The target is a bacterial YlxR family protein.

Target sequence: MSRRQEKKAPIRTCLGCGKKAEKQHFARLVVVNGQIAVDSQCRIAGRGAYCCRQEQCFRVLLKKERKLARALRCESLQWPDDRASLMNNVIKTEL

Starting antibody Fv, numbered sequentially along each chain: VH: QVQLVQSGAEVRKPGASVKVSCKASGDSFSSAVFSWVRQAPGQGLEWMGGILPFLKEINYAQAFQGRVTITANESTSTAYMELSSLRSEDTAIYYCARDDSWSPYLVYWGAGTLVTVSS VL: DIQMTQSPSTLSASIGDRVTITCRASEGISNYLAWYQQKPGKAPKLLIYKASKLQSGAPSRFSGSGSGTDFTLTISSLQPDDFATYYCQQSDTLPYTFGGGTKLEIK

Predicted structure:
């Protein structure tokens, strides 16, 4: 966790497991050009969905497509072909 | 490689219960969804319910609510389905099936367990 | 529960034919639909997911289309290995119901 985020952050819920924590503890997922992407710098405008930086939570999130689509205000979702690369971006270490 | 090994055929009388096991090999047991699907002789497929072990999230089809109990044991990587108050129309092959951990679609299937209910 | 209606229940066709099987949902299910193939004495096998996406290892002659309530499985040129029963399944709303099946027989 970066010390640059010393201000009180809003509480978010992991859509995989339901854990509640400050948003910096989660990966933020957004839709870019119709596809799911990780918004690592929290710069993309619009609805975000949040997930723990843990493989199990991301795998569960992948199965809850309808719930995720609703959270992102999309009718349906498109996943990138390389879901393993997307996973790595969700769980990557800060070092 | 994921493989699902189900317990052997069962014969029961009406009113009894049966418990079928499904031992999974491979990784990702806790984050996969395990479903139970039955098929009566000459009939179609019927989804009974499913479990996501990681969250202990269990869902049942309404037709089986109150009669079916689905459980999982993570330490043995085994899913279970128990059906109570058996009737002759419960005679069927009972399949366990698992998703591929990346999507909710049933990619891996067991060979099925024949349960015969006769008086 | 969402009812899934397949038609026809039995279809006879010749090798080389283009075959179309339909599946209708009682409510809108977006594109959350899968197609399974089952041969006698065997467990079902996933062919198509998310209405139109071909499962890894499935032959390219299989394709799916549709959204909302009306869905189609197409076999572009029927092969002997395609003699089987086909089931649709919705995964939009629990319980994840199956269609009644279409038995494909070779003339």
């Amino acid at each position: 966790m970066s010390r640059r985020q010393e201000k009180k952050a809003p509480i978010r819920t992991c859509l995989g497991c339901g854990k509640k924590a400050e948003k910096q503890h989660f990966a933020r997922l957004v839709v870019v050009n119709g596809q799911i992407a990780v918004d690592s710098q929290c710069r993309i405008a619009g609805r975000g969905a949040y997930c723990c930086r843990q493989e199990q939570c991301f795998r569960v999130l992948l199965k809850k497509e309808r719930k995720l689509a609703r959270a992102l205000r999309c009718e349906s979702l498109q996943w990138p072909d390389d879901r393993a690369s997307l996973m790595n971006n969700v769980i990557k270490t800060e070092l | 490689q994921v493989q699902l090994v189900q317990s052997g055929a069962e014969v029961r009388k009406p009113g009894a219960s049966v418990k079928v096991s499904c031992k999974a090999s491979g990784d990702s047991f806790s984050s996969a969804v395990f479903s139970w699907v039955r098929q009566a002789p000459g009939q179609g497929l019927e989804w009974m319910g499913g479990i996501l072990p990681f969250l202990k999230e269990i869902n049942y089809a309404q037709a089986f609510q109150g009669r079916v109990t689905i459980t999982a044991n993570e330490s043995t990587s085994t899913a279970y389905m128990e059906l109570s108050s058996l009737r002759s129309e419960d005679t069927a092959i009972y399949y366990c099936a698992r998703d591929d951990s990346w999507s909710p679609y049933l990619v891996y299937w067991g060979a099925g367990t024949l349960v015969t209910v006769s008086s | 529960d969402i009812q899934m209606t397949q038609s026809p229940s039995t279809l006879s066709a010749s090798i080389g034919d283009r075959v179309t099987i339909t599946c209708r949902a009682s409510e809108g299910i977006s594109n959350y639909l899968a197609w399974y193939q089952q041969k006698p004495g065997k467990a079902p096998k996933l062919l198509i997911y998310k209405a139109s996406k071909l499962q890894s290892g499935a032959p390219s002659r299989f394709s799916g289309s549709g959204s909302g309530t009306d869905f189609t499985l197409t076999i572009s040129s029927l092969q002997p290995d395609d003699f089987a029963t086909y089931y649709c399944q919705q995964s939009d709303t629990l319980p994840y119901t199956f269609g009644g099946g279409t038995k494909l027989e070779i003339k």

All structures and binding outcomes here come from computational prediction, and none has been measured.

Round 1 makes the substitutions heavy P104I/light N31E, and predicted affinity is higher. Heavy Ile104, in CDR-H3, lies against the target's Lys63 as the proline did, while light residue 31 only grazes target Ser76 in either form. Heavy Phe54 loses its contact with target Cys17. Isoleucine may suit the hydrocarbon stem of the lysine, but the contacts do not explain the gain or assign it to either change. Both are carried forward.

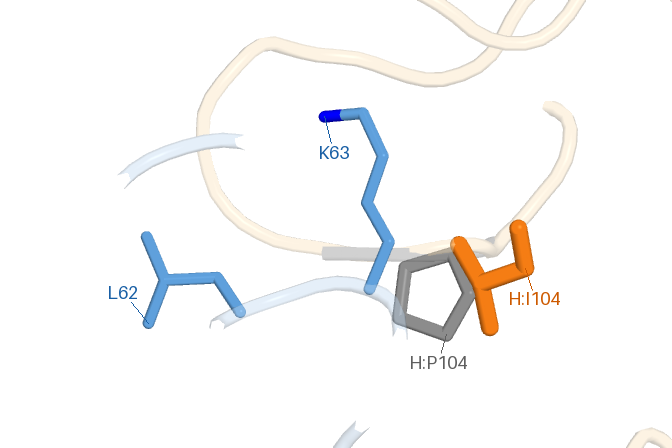
Heavy P104I beside target Leu62 and Lys63, with the old side chain in gray, the new one in orange and target residues in blue. Here and below, any dashes link polar atoms that lie close in one sampled model; the discussion ignores those that don't recur across predictions.

In round 2, heavy S101G raises computed binding again. The serine in CDR-H3 rested against target Arg59, whereas the glycine hydrogen-bonds to that residue through its backbone. Removing the side chain probably lets the loop bend or approach in a way that favors this bond. Gly101 joins the best design so far.

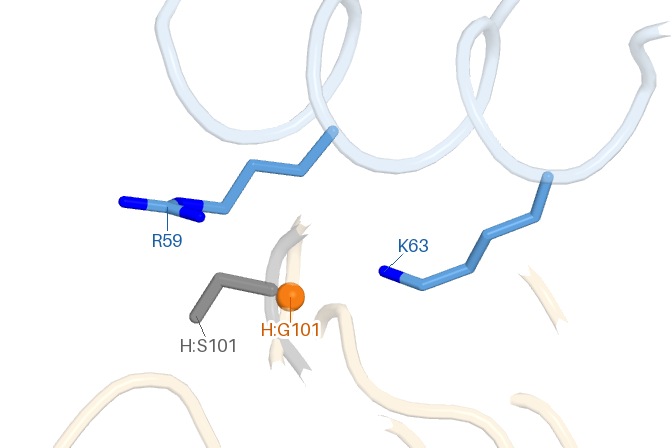
Heavy S101G with target Arg59 and Lys63.

Heavy S31T/V33P, in round 3, ranks lower and is dropped. In CDR-H1, Thr31 keeps the serine's contacts with target Gln56 and Arg59 and its backbone hydrogen bond to Lys63, and also reaches Val60. Pro33 presses on target Lys63, which the valine only brushed, and light Ser30 gains a hydrogen bond to the backbone of target Glu75. The added contacts bring no benefit, perhaps because proline constrains the loop unfavorably.

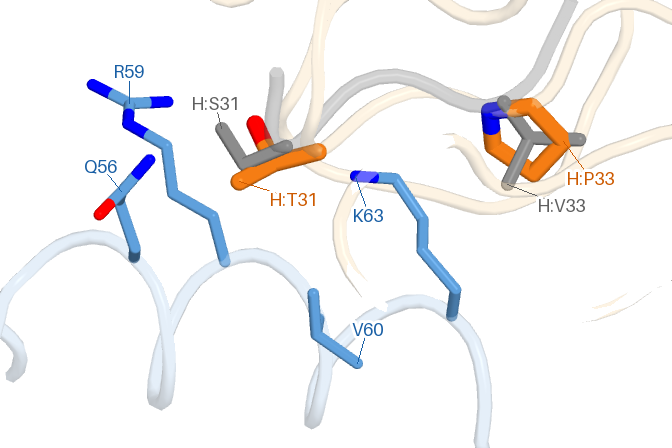
Heavy S31T/V33P with target Gln56, Arg59, Val60 and Lys63.

Round 4 tries heavy S103Q, which is expected to be a weaker binder. The serine lightly touches target Leu62 and Lys63; the longer glutamine skims Lys63, Glu65, Trp79 and Arg83 without a firm hold. Heavy Gly101 gains a backbone hydrogen bond to target Lys63, but heavy Trp102 loses its own to target Arg83. The extra bulk may unsettle the tip of CDR-H3, and Ser103 stays.

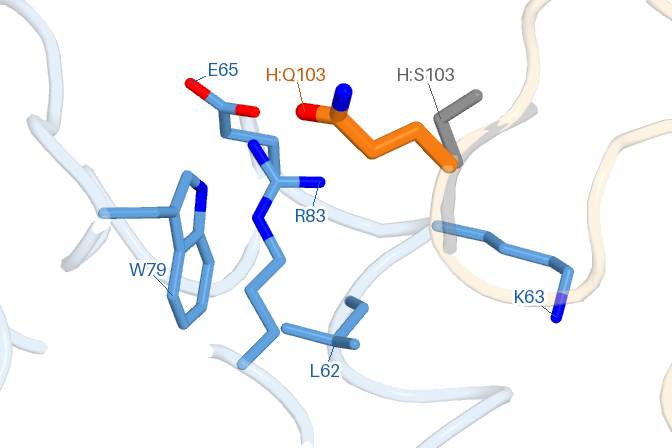
Heavy S103Q among target Leu62, Lys63, Glu65, Trp79 and Arg83.

With heavy L52D/L55V in round 5, predicted affinity is about the same. These CDR-H2 leucines lay against target Val60 and Cys17, respectively, and their shorter replacements make only glancing contact there. Heavy Ser31 also comes away from target Gln56. This hydrophobic patch appears to tolerate looser packing, but neither substitution is adopted.

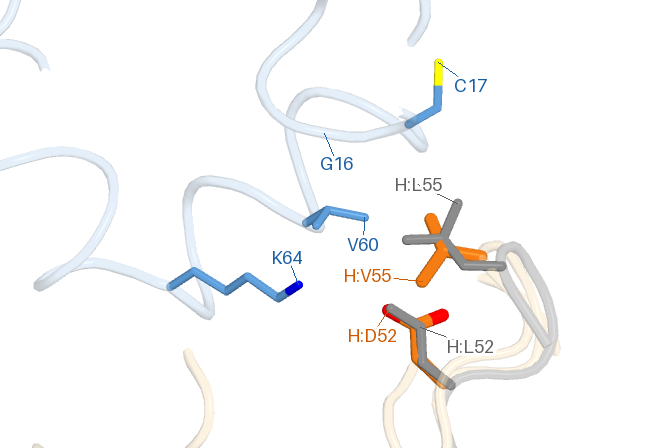
Heavy L52D/L55V near target Gly16, Cys17, Val60 and Lys64.

Round 6 combines heavy L52D/light S30V, and the design ranks higher. Heavy Asp52 again hardly reaches target Val60, but the retained heavy Leu55 now covers it. Light Val30, in CDR-L1, brushes target Arg66 and Glu75 as the serine did, along with Ser76. Heavy Ser30 loses a hydrogen bond to target Gln56, and heavy Ser31 loses its packing there. The aspartate may complement the nearby target lysines while Leu55 takes over the packing, though neither substitution is tested alone. Both are kept.

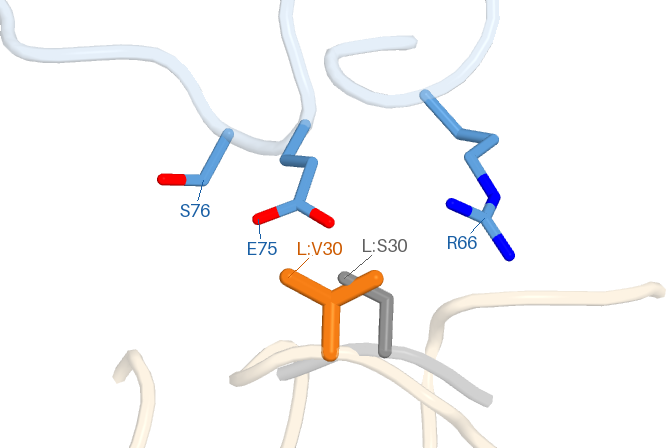
Light S30V beside target Arg66, Glu75 and Ser76.

Heavy S31T returns alone in round 7 and leaves computed binding essentially unchanged. Threonine preserves the backbone hydrogen bond to target Lys63 and adds packing against Arg59, to no evident advantage, so the serine remains. This points to V33P as the likelier liability in round 3, although the background has since changed.

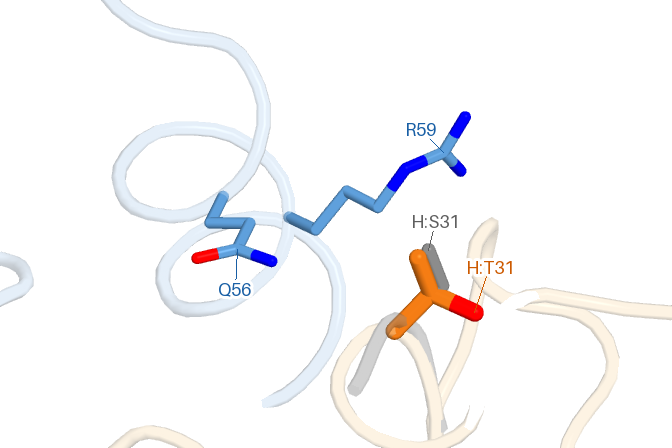
Heavy S31T with target Gln56 and Arg59.

For heavy S31Q/E57Y, in round 8, predicted affinity is far lower. Heavy Ser31 supplied the backbone bond to target Lys63, and heavy Glu57, in CDR-H2, formed a salt bridge with target Lys64. Neither replacement holds a steady contact, and the antibody shifts on the target. Tyrosine cannot supply the missing charge, and glutamine may be too long for its site; either could be responsible. The pair is discarded.

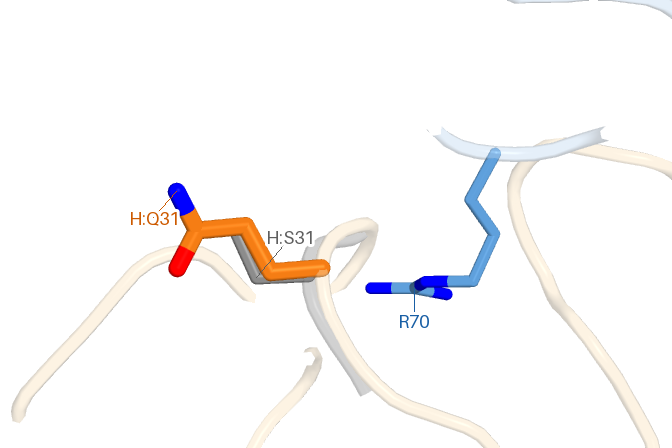
Heavy S31Q with target Arg70, the old binder laid onto the new pose.

Computed binding goes down in round 9 with heavy S30N/D99N. Residue 30 stays at the fringe of target Gln56. In CDR-H3, Asp99 both packed against target Lys63 and formed a salt bridge with it, while the neutral asparagine scarcely meets it. Heavy Asp52 picks up a salt bridge to that lysine and heavy Val33 moves against it, but heavy Ser31 loses its backbone bond and heavy Leu55 leaves target Cys17. A charge at 52 seems an incomplete substitute for one at 99, and neither change is kept.

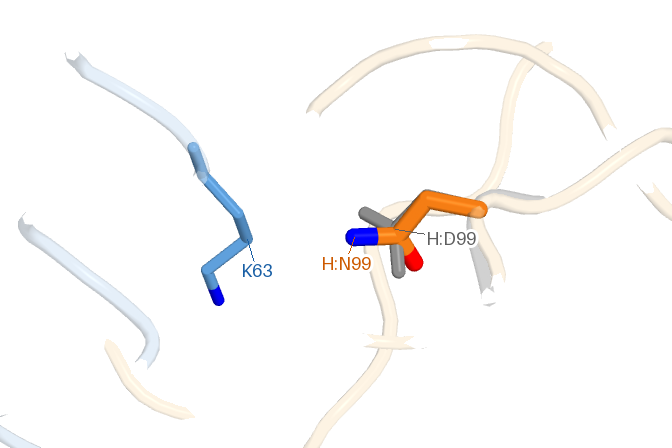
Heavy D99N beside target Lys63.

Round 10 introduces heavy E57W/light D92W, and the variant ranks far lower. It gives up salt bridges from heavy Glu57 to target Lys64 and from light Asp92, in CDR-L3, to target Arg66. The antibody adopts a different pose, with heavy Trp57 against target Glu55, Ala84, Met87 and Ile91 and hydrogen-bonded to Asn88, and light Trp92 against target Gln54. The new aromatic contacts apparently cannot replace the charge pairs that oriented the antibody, so both acids stay.

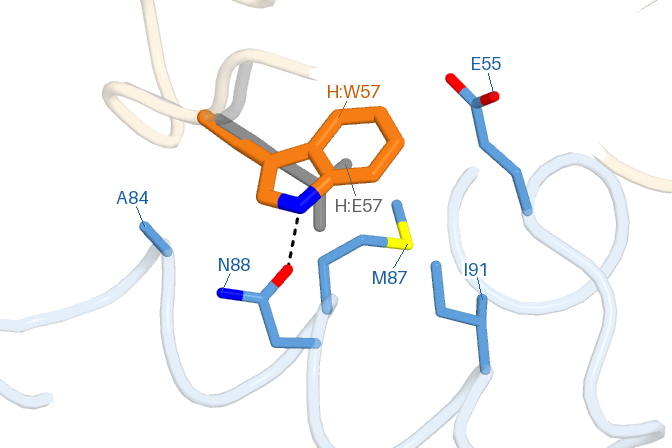
Heavy E57W with target Glu55, Ala84, Met87, Asn88 and Ile91, the old binder laid onto the new pose.

Heavy G101V/W102F, in round 11, is expected to be a much weaker binder. Val101 leans on target Arg59 but lacks the glycine's backbone hydrogen bond. Trp102 spanned target Leu62, Arg83, Ala84 and Met87; the smaller phenylalanine keeps Leu62 and Arg83, including the backbone bond to the latter, but misses the other two. Both losses plausibly matter, and the pair is set aside.

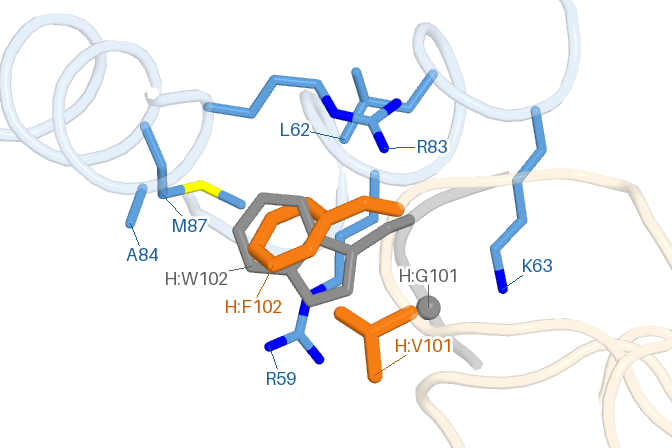
Heavy G101V/W102F with target Arg59, Leu62, Lys63, Arg83, Ala84 and Met87.

In round 12, heavy S31E/S103F sends computed binding sharply down. No reliable pose emerges, so new contacts cannot be read. Both serines sit close to target Lys63, one bonded through its backbone and the other just touching. Crowding would fit the earlier results with glutamine at each position, but it remains an inference. Both serines are retained.

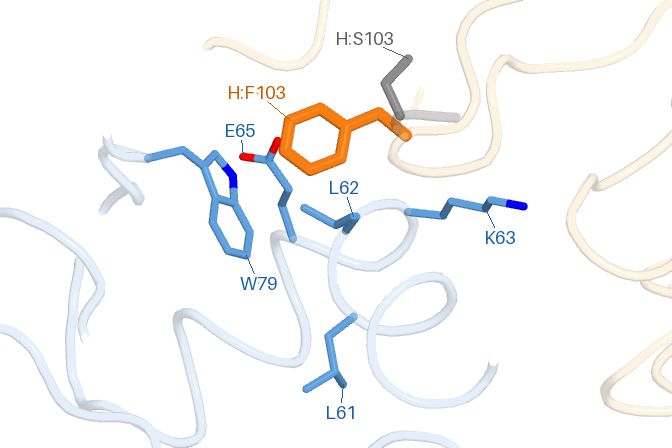
Heavy S103F near target Leu61, Leu62, Lys63, Glu65 and Trp79, the variant laid onto the earlier design's pose.

Round 13 tests heavy D99I/light V30N, and predicted affinity falls steeply. The antibody can no longer be placed with confidence. Light Val30 had only slight contacts, whereas heavy Asp99 neutralized target Lys63, a job isoleucine cannot do. Together with round 9, this makes the lost charge the likelier cause. Neither substitution goes forward.

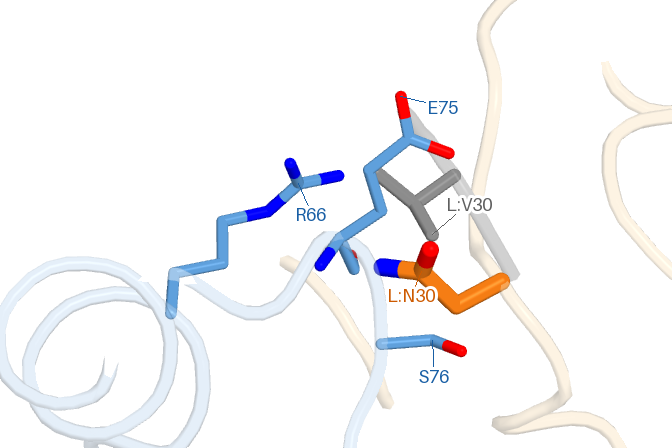
Light V30N with target Arg66, Glu75 and Ser76.

Heavy S103N/light D92L ranks much lower in round 14, again without a dependable pose. Leucine removes the light chain's salt bridge to target Arg66, while asparagine enlarges the heavy residue beside target Leu62 and Lys63. Earlier variants at both positions also fared poorly, so either could contribute, and both are dropped.

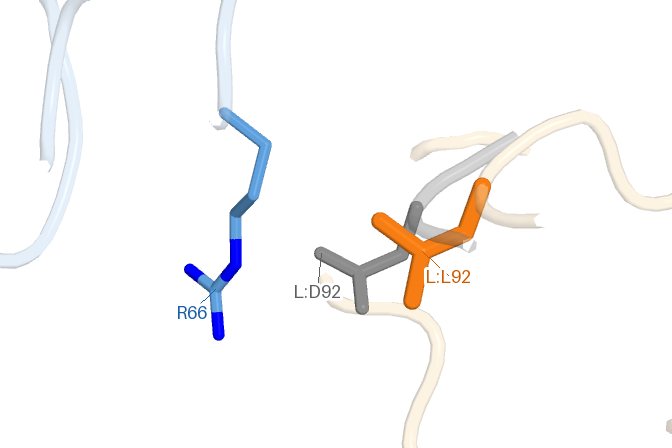
Light D92L beside target Arg66.

With heavy G101A/W102F in round 15, computed binding is far lower. Alanine keeps the backbone hydrogen bond to target Arg59 and adds packing there. Phe102 contacts target Arg59 and Leu62 and still bonds to Arg83, but lacks the tryptophan's packing on Arg83, Ala84 and Met87. Because the Arg59 bond survives this time, the smaller ring is the leading suspect, though a cost from alanine cannot be excluded. Gly101 and Trp102 remain.

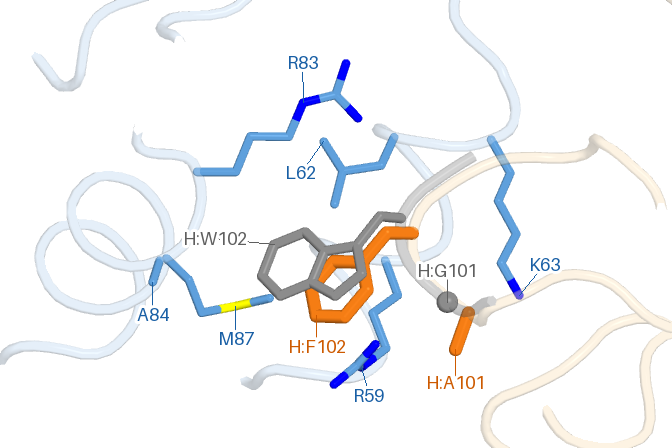
Heavy G101A/W102F with target Arg59, Leu62, Lys63, Arg83, Ala84 and Met87.

Round 16 brings heavy S30T/light G28S, which ranks about level with the best design so far. Heavy Thr30 turns a faint contact with target Gln56 into a hydrogen bond, while light Ser28 skims target Arg66 as the glycine did. A bond at the exposed rim may be worth little more than the bonds to water it replaces. The pair is not adopted.

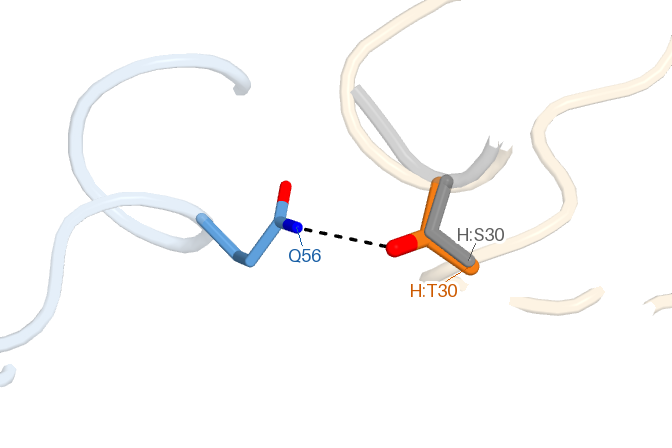
Heavy S30T beside target Gln56.

In round 17, heavy F54M/G101D is expected to bind far more weakly, and its pose is uncertain. The Phe54 ring covered target Gln56, Cys57 and Val60, a surface that flexible methionine may fit less well. Asp101 might seem a natural partner for target Arg59, but it adds a side chain where removing one helped in round 2. Their effects cannot be separated, and neither is kept.

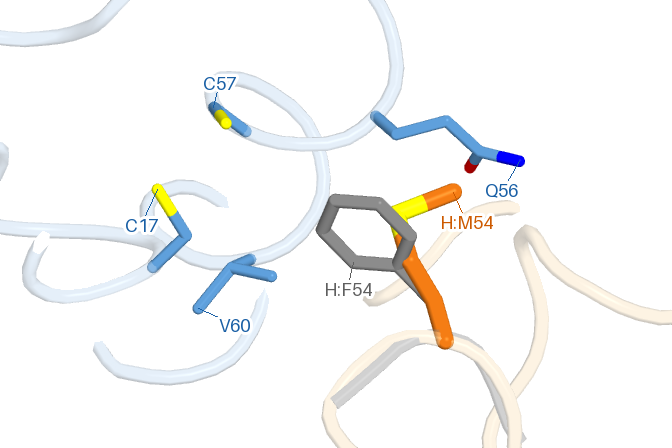
Heavy F54M with target Cys17, Gln56, Cys57 and Val60, the variant laid onto the earlier design's pose.

The best design overall is that of round 6, carrying heavy L52D/S101G/P104I and light S30V/N31E. It ranks far higher than the starting antibody, and its interface is predicted with confidence.

Final sequence: VH: QVQLVQSGAEVRKPGASVKVSCKASGDSFSSAVFSWVRQAPGQGLEWMGGIDPFLKEINYAQAFQGRVTITANESTSTAYMELSSLRSEDTAIYYCARDDGWSIYLVYWGAGTLVTVSS VL: DIQMTQSPSTLSASIGDRVTITCRASEGIVEYLAWYQQKPGKAPKLLIYKASKLQSGAPSRFSGSGSGTDFTLTISSLQPDDFATYYCQQSDTLPYTFGGGTKLEIK

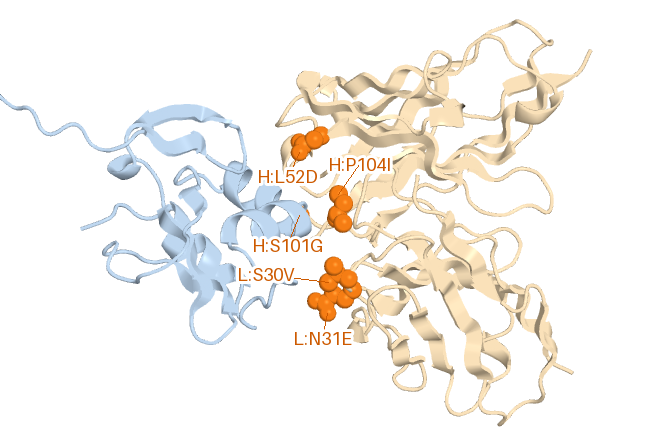
The final complex, with the target in pale blue, the binder in pale orange and side chains that differ from the start as orange spheres.

The predictions favor a binder that answers this target's basic residues with well-placed acids: heavy Asp99 for Lys63, heavy Glu57 for Lys64 and light Asp92 for Arg66. Light Lys50 and Tyr32, never varied, attend to target Glu65, with Lys50 also bonding to the backbone of target Leu77. Hydrophobic contact comes from heavy Trp102 across target Leu62, Arg83, Ala84 and Met87, heavy Phe54 and Leu55 around target Val60, and heavy Ile104 along target Lys63.

Where the heavy loops approach closely, the predictions favor small residues: glycine at 101, serine at 103, and serine or threonine at 31. They disfavor variants that remove the salt-bridging acids, shrink the tryptophan or add bulk at those close positions, although most such changes were tested in pairs. Extra contacts at the rim do not by themselves raise predicted affinity.